The binder covers a largely helical surface of a DNA-binding protein from Bacillales, together with a neighbouring loop rich in basic residues.

Target sequence: MKEIDKYMTPSEAAFYWGIPRETIKNKYSPSLMNEKQINDLKRMLQEGLVKYFLHPEGKRKEWIISRQAMYEWFGEPKGK

The starting design is an antibody Fv: VH: QITLKESGPTLVKPTQTLTLTCTFSGFSLSKTKSVTSWIRQPPGKALEWLASISQDDDKSYNPSLKSRLTVTKDTSKNQVVLTMTNMDPVDTATYYCARHDVSDDFYWGQGTLVTVSS VL: DIQMTQSPSSLSTSVGDRVTITCRASQDILAELAWYQQKPGKAPKLLIYDDGGLQSGVASRFSGSGSGTDFTFTISSLQPEDVATYFCQQGIVMKMTFGQGTKLEIK

Here is the predicted structure of the unmutated complex.
């Protein structure tokens, strides 16, 4: 597996796991999380399992999600 | 189109319990994680957060008011209800409900003025 | 719990001037910061979410920036209709914490 293939956009993750994009976004929406979920997201950011980019011109966050984060959140892809 | 409307008494006597209802229209709770919050603003003062409730029934309360507050929801009626006990004239404020969801949409009600006086 | 410290509490300046308002969070809020405008007798109006995402219909002279715990709201060229009180707000952990507000006036 190429190194870059370990990382996905939310749309890719939704496609490969067969999970609605909004269900995945629940895992990285800090304002909708309880304390345990926030601490887990902070850990994942620190460990490089997910990242976000906040554009200098004030756009919304753009997220990149690792395959490992998806395995940790949802287990194996359900297939298609 | 999503709208929020606060309803309840506009005049309450000291020591009484205030019950406010936030009613949503144009929104489906079954598909989108969201949080509904209650906020108040005394005349000429800053906004003060009171309580929040999620679709999953997680709740959070302002620690300074926690003993007086209860937030609940009724998904069949698309309503969120705030109860605040032992009202006092200092609790006179405009009370707002607000909601945001995973799509980063934010919605505020128009607010309802609640006056607490004898 | 997260505290929001906003400054200045009031600001008086001229049309066309650049306005800067700051908020500091007591801990990292993952850039989950909103900026609101409120005019007397009106509900708060959301201008900016996610530290810099302009809401639809909001003028481009408004902007937000920051990271970690320190956040800045800017009006690039003050207009007469911008007279209002401005608040920051964070919302992580299902809590909403508001700054104390900045009253903005024109000289």
């Amino acid at each position: 597996m190429k190194e870059i293939d370990k990382y996905m956009t939310p749309s890719e993750a939704a496609f490969y796991w067969g999970i609605p994009r909004e269900t995945i976004k629940n895992k990285y929406s800090p304002s909708l999380m309880n304390e345990k979920q926030i601490n887990d997201l902070k850990r994942m950011l620190q460990e490089g399992l997910v990242k976000y980019f906040l554009h200098p011109e004030g756009k919304r966050k753009e997220w990149i999600i690792s395959r490992q984060a998806m395995y940790e959140w949802f287990g194996e892809p359900k297939g298609k | 189109q999503i709208t929020l409307k606060e309803s309840g008494p506009t005049l309450v006597k000291p020591t009484q319990t205030l019950t406010l209802t936030c009613t949503f229209s144009g929104f489906s709770l079954s598909k989108t994680k969201s949080v509904t919050s209650w906020i108040r603003q005394p005349p000429g003062k800053a906004l003060e957060w009171l309580a929040s409730i999620s679709q999953d029934d997680d709740k959070s309360y302002n620690p300074s008011l926690k003993s007086r507050l209860t937030v609940t929801k009724d998904t069949s009626k698309n309503q969120v209800v705030l109860t605040m006990t032992n009202m006092d004239p200092v609790d006179t404020a405009t009370y707002y409900c607000a909601r945001h969801d995973v799509s980063d949409d934010f919605y505020w009600g128009q607010g309802t003025l609640v006056t607490v006086s004898s | 719990d997260i505290q929001m410290t906003q400054s200045p509490s009031s600001l008086s300046t001229s049309v066309g001037d650049r306005v800067t308002i700051t908020c500091r969070a007591s801990q990292d809020i993952l850039a989950e910061l909103a900026w609101y405008q409120q005019k007397p007798g009106k509900a708060p109006k959301l201008l900016i979410y996610d530290d810099g995402g302009l809401q639809s219909g909001v003028a481009s002279r408004f902007s937000g920036s920051g990271s970690g715990t320190d956040f800045t709201f800017t009006i690039s060229s003050l207009q007469p209709e911008d007279v209002a009180t401005y608040f920051c707000q964070q919302g992580i952990v299902m809590k909403m914490t508001f700054g104390q507000g900045t009253k903005l006036e024109i000289k």

On the target, the helical part includes E22, K25, P30, S31, L32, E35 and I38, and the loop runs from L54 to K61. Binder residues are marked VH or VL, and unmarked residues belong to the target. Numbering is sequential along each chain, with no antibody scheme applied. All structures and binding effects here are computed, and none is measured. Each variant makes a single substitution in the working design, the best one so far.

The first variant changes S to Y at position 103 of VH, in CDR-H3, and is predicted to bind the target about the same. Serine hydrogen-bonds to E22; tyrosine keeps that bond and also rests against the glutamate. Meanwhile VL D51 loses contact with L54, which may offset any gain. The starting design stays.

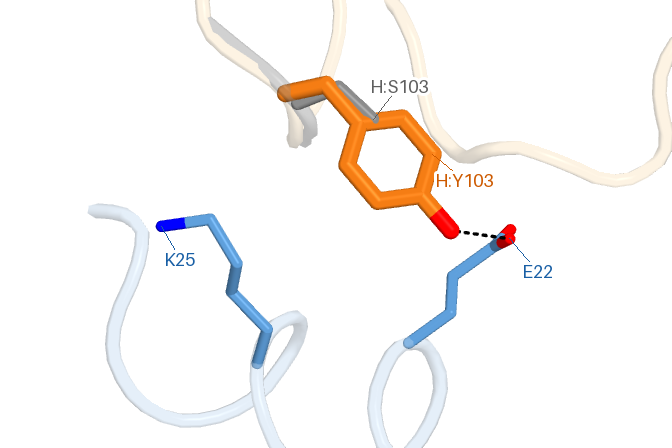
S to Y at VH position 103, with the old side chain gray, the new one orange, and target residues E22 and K25 blue. Throughout, dashed lines are the polar contacts of just the one model drawn; the discussion ignores those that don't recur across predictions.

Versus the working design, G to R at position 52 of VL, in CDR-L2, is expected to give an equally good binder. Glycine only grazes E57, G58 and K59, while the long arginine side chain reaches L54. That contact brings no evident benefit, and glycine is retained.

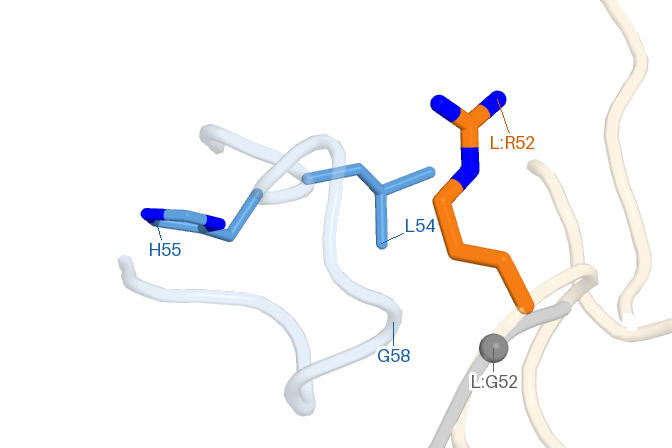
G to R at VL position 52, with target residues L54, H55 and G58.

With G to N at position 53 of VL, next along CDR-L2, predicted binding stays level. The main-chain hydrogen bond from glycine to G58 gives way to asparagine lying against R60, and VL Q27 gains a hydrogen bond to K42. The trade appears even and is not adopted.

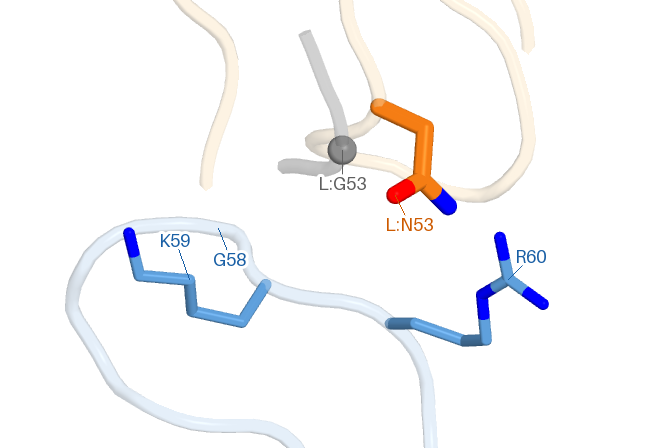
G to N at VL position 53, beside target residues G58, K59 and R60.

With E to W at position 32 of VL, in CDR-L1, the target is engaged worse in the model than by the working design. Glutamate sits against P30 and forms a salt bridge with K61. Tryptophan touches P30 and S31 but cannot supply the charge, and VH H100 loses its hydrogen bond to S31. Both the lost charge and the added bulk may contribute.

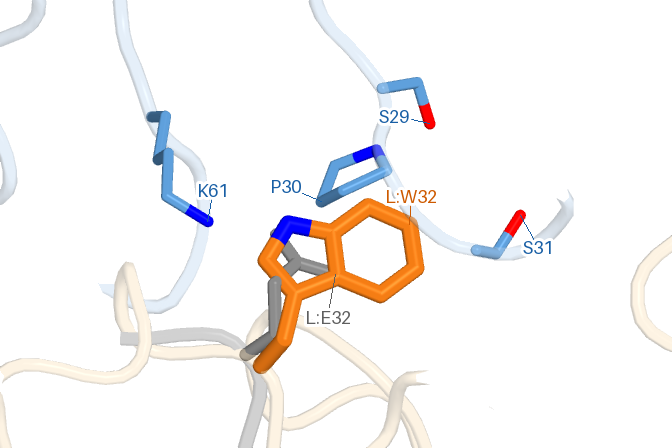
E to W at VL position 32, with target residues S29, P30, S31 and K61.

The variant with G to T at position 53 of VL is predicted to bind about the same. Threonine preserves the main-chain bond to G58 and adds a hydrogen bond to the backbone of R60. The position seems to tolerate small polar side chains without profiting from them, and the working design is unchanged.

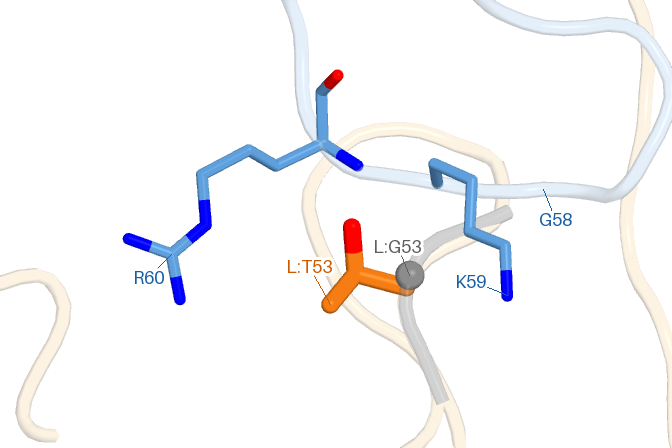
G to T at VL position 53, near target residues G58, K59 and R60.

Compared with the working design, G to L at position 91 of VL, in CDR-L3, is expected to make the stronger binder. Glycine hardly reaches S31, whereas leucine settles against it. Around them, VH H100 gains a hydrogen bond to the S31 backbone, the framework residue VL Y49 also bonds to S31, and VL I92 meets I38, although VL V93 loses its main-chain bond to P30. Leucine plausibly fills a gap and helps seat S31 among its polar partners. This variant becomes the working design.

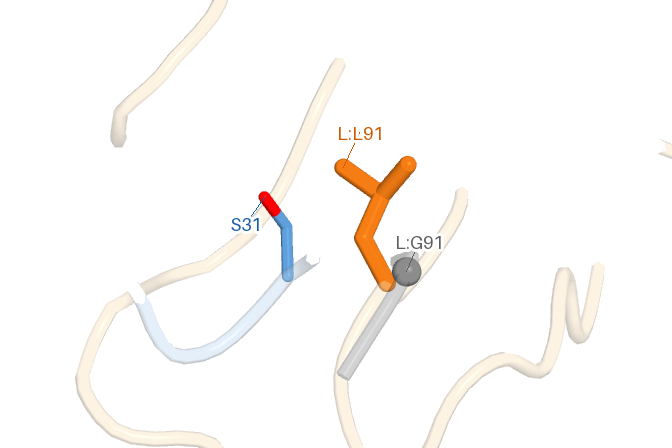
G to L at VL position 91, with target residue S31.

With S to D at position 103 of VH, computed binding holds level. Serine by now only brushes E22. Aspartate forms a salt bridge with K25, but the adjacent VH D104 loses its own, so the lysine appears simply to change partners. The substitution is not kept.

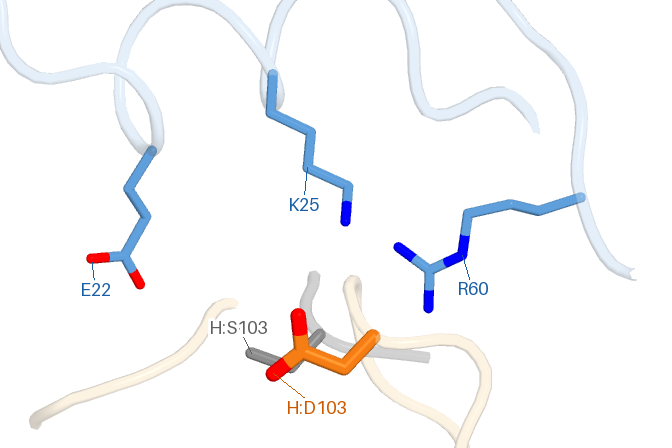
S to D at VH position 103, with target residues E22, K25 and R60.

With D to W at position 104 of VH, in CDR-H3, modelled engagement of the target is worse than in the working design. The aspartate's salt bridge to K25 disappears, tryptophan finds no stable contact, and VL Y49 loses its bond to S31. A large neutral ring seems a poor replacement for an acid facing lysine.

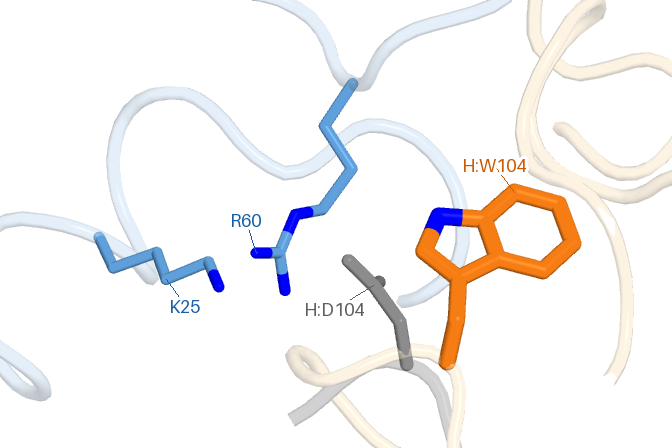
D to W at VH position 104, with target residues K25 and R60.

The variant with E to N at position 32 of VL is predicted to bind worse. Asparagine still touches P30 but gives up the salt bridge to K61, and a restored main-chain bond from VL V93 to P30 does not compensate. Since both a small and a large neutral residue fall short here, the negative charge is probably what matters.

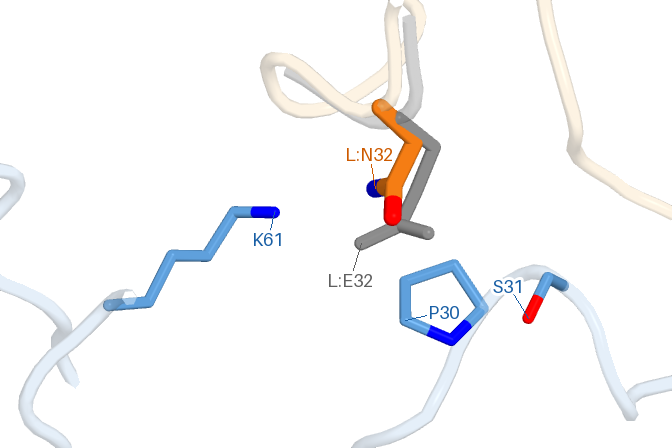
E to N at VL position 32, beside target residues P30, S31 and K61.

Against the working design, A to L at position 31 of VL, in CDR-L1, is expected to give the weaker binder. Alanine lies at the fringe of Y52, L54 and K61, and leucine makes fuller contact with Y52 and L54. That looks like a reasonable hydrophobic match, so the contacts do not explain the result.

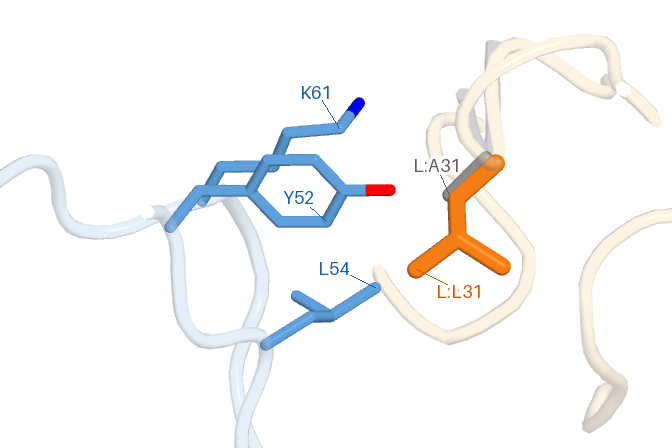
A to L at VL position 31, with target residues Y52, L54 and K61.

With G to A at position 52 of VL, predicted binding falls. Glycine skims G58 and K59, and alanine skims only K59. So small a difference in contact offers little explanation, though glycine can adopt backbone shapes that alanine disfavors.

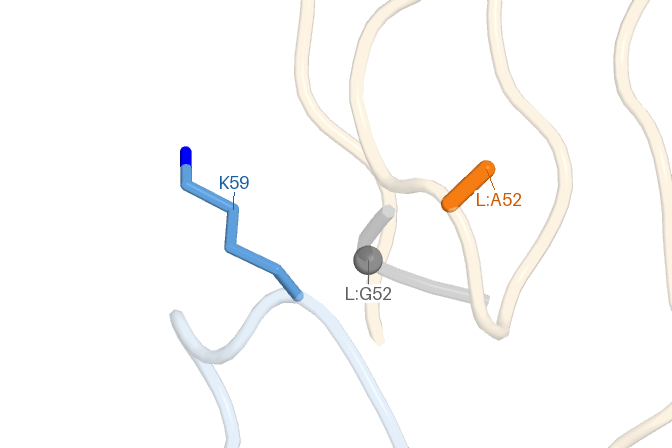
G to A at VL position 52, near target residue K59, with the old binder laid onto the new pose.

With G to V at position 52 of VL, the model engages the target less well than the working design does. Valine replaces the glancing contacts at G58 and K59 with a hydrophobic one at L54. As with arginine earlier, reaching L54 from here brings no advantage.

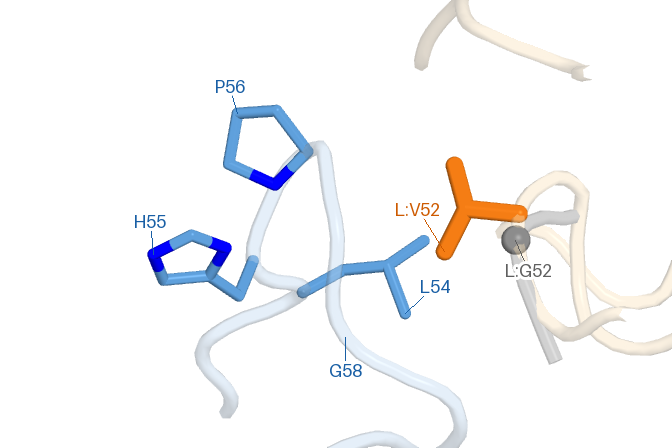
G to V at VL position 52, with target residues L54, H55, P56 and G58.

The variant with I to Q at position 92 of VL, in CDR-L3, is computed to bind worse. Isoleucine spans P30 and I38, while glutamine keeps only I38. The arrangement around S31 also loosens: VL L91 and VL Y49 lose their contacts with it, and VH H100 loses its bond to the S31 backbone. New interactions, including a salt bridge from VL K95 to E35, do not make up for this, which suggests that the nonpolar side chain helps position the loop.

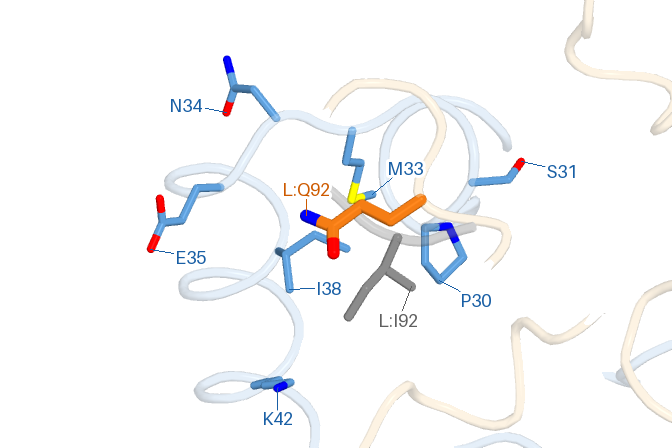
I to Q at VL position 92, with target residues including P30, S31, E35 and I38.

Versus the working design, S to H at position 103 of VH is expected to yield the stronger binder. In this comparison both residues make only marginal contact with E22, so the contacts leave the gain unexplained. Histidine may suit the nearby acid in a way that tyrosine and aspartate do not, but that is conjecture. It joins VL L91 in the working design.

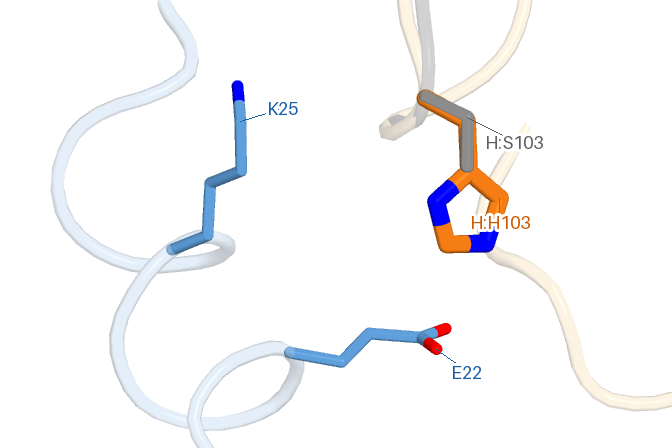
S to H at VH position 103, beside target residues E22 and K25.

With V to G at position 93 of VL, in CDR-L3, predicted binding rises. Valine's contacts with E35 and I38 go, and glycine makes a main-chain hydrogen bond to P30. VL M94 shifts from N34 to L32, and VL A31 comes against K61. Removing the branched side chain may let the loop fit the helix more closely. This substitution is carried forward too.

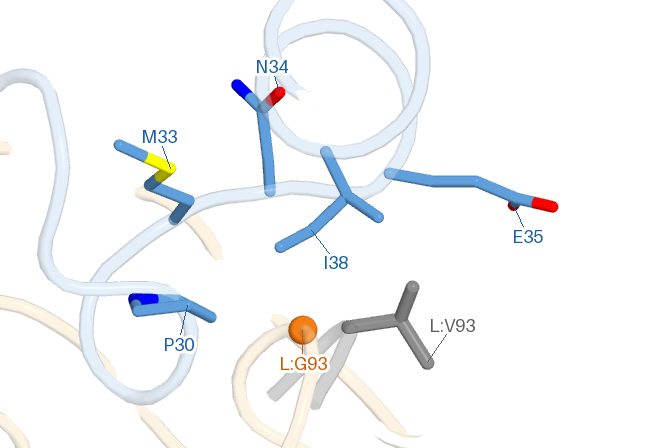
V to G at VL position 93, with target residues P30, M33, N34, E35 and I38.

With H to T at position 100 of VH, in CDR-H3, the target is predicted to be held less well than by the working design. Histidine hydrogen-bonds to both the side chain and backbone of S31 and leans on L32; threonine is apparently too short to do more than graze them. CDR-L1 gains bonds to K42 but loses contacts with L45, L54 and K61. Histidine stays.

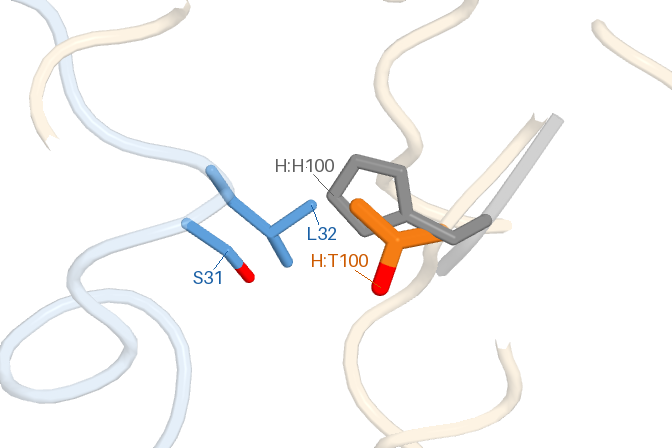
H to T at VH position 100, with target residues S31 and L32.

The substitution G to V at position 52 of VL, now made in the updated working design, is predicted to weaken binding. Here glycine has a main-chain hydrogen bond to K59, which valine exchanges for contact with L54. Farther away, VH H100 loses a bond to S31 and VH D104 loses its salt bridge to K25, suggesting that valine disturbs how the whole Fv sits.

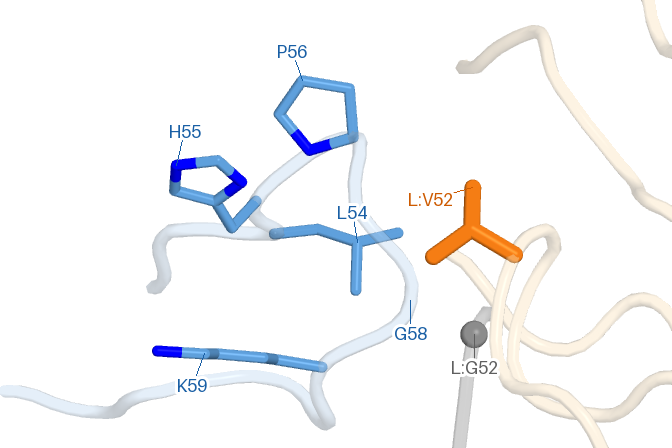
G to V at VL position 52, with target residues L54, H55, P56, G58 and K59.

The best design overall combines G to L at position 91 of VL, S to H at position 103 of VH, and V to G at position 93 of VL. It is predicted to bind far better than the starting design, with moderate confidence in the modelled interface.

Final sequence: VH: QITLKESGPTLVKPTQTLTLTCTFSGFSLSKTKSVTSWIRQPPGKALEWLASISQDDDKSYNPSLKSRLTVTKDTSKNQVVLTMTNMDPVDTATYYCARHDVHDDFYWGQGTLVTVSS VL: DIQMTQSPSSLSTSVGDRVTITCRASQDILAELAWYQQKPGKAPKLLIYDDGGLQSGVASRFSGSGSGTDFTFTISSLQPEDVATYFCQQLIGMKMTFGQGTKLEIK

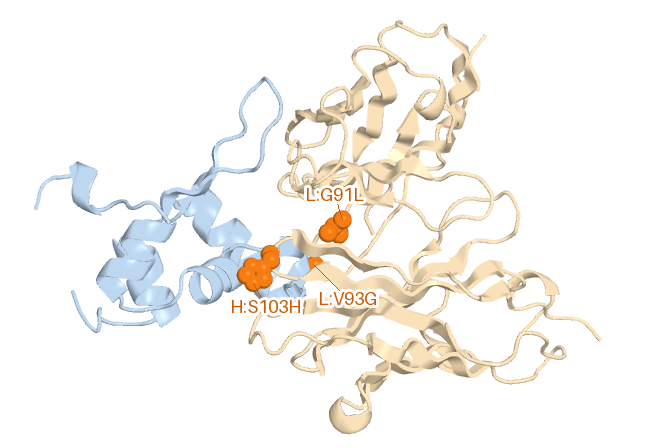
The final complex, with the target pale blue, the binder pale orange, and side chains that differ from the start as orange spheres.

The predictions favor a binder that closely surrounds P30, S31 and L32. That means histidine at VH 100 and tyrosine at VL 49 to hydrogen-bond with S31, leucine at VL 91 to rest against it, nonpolar isoleucine at VL 92 beside I38, and glycine at VL 93 for a backbone bond to P30. Around this centre they favor acids facing the target's basic residues, with VL E32 and VL D50 at K61, and VH D104 at K25 and R60. Histidine is the preferred residue among those tried at VH 103, and in the final model it hydrogen-bonds to E22.

The predictions argue against removing the charge at VL 32 or VH 104, shortening VH 100, or making VL 92 polar. Near the target's loop they favor keeping alanine at VL 31 and glycine at VL 52, where arginine is merely tolerated in the starting design and alanine and valine do worse in later ones. VL 53 accepts asparagine or threonine without benefit, and added bulk directed at L54 brings no predicted gain.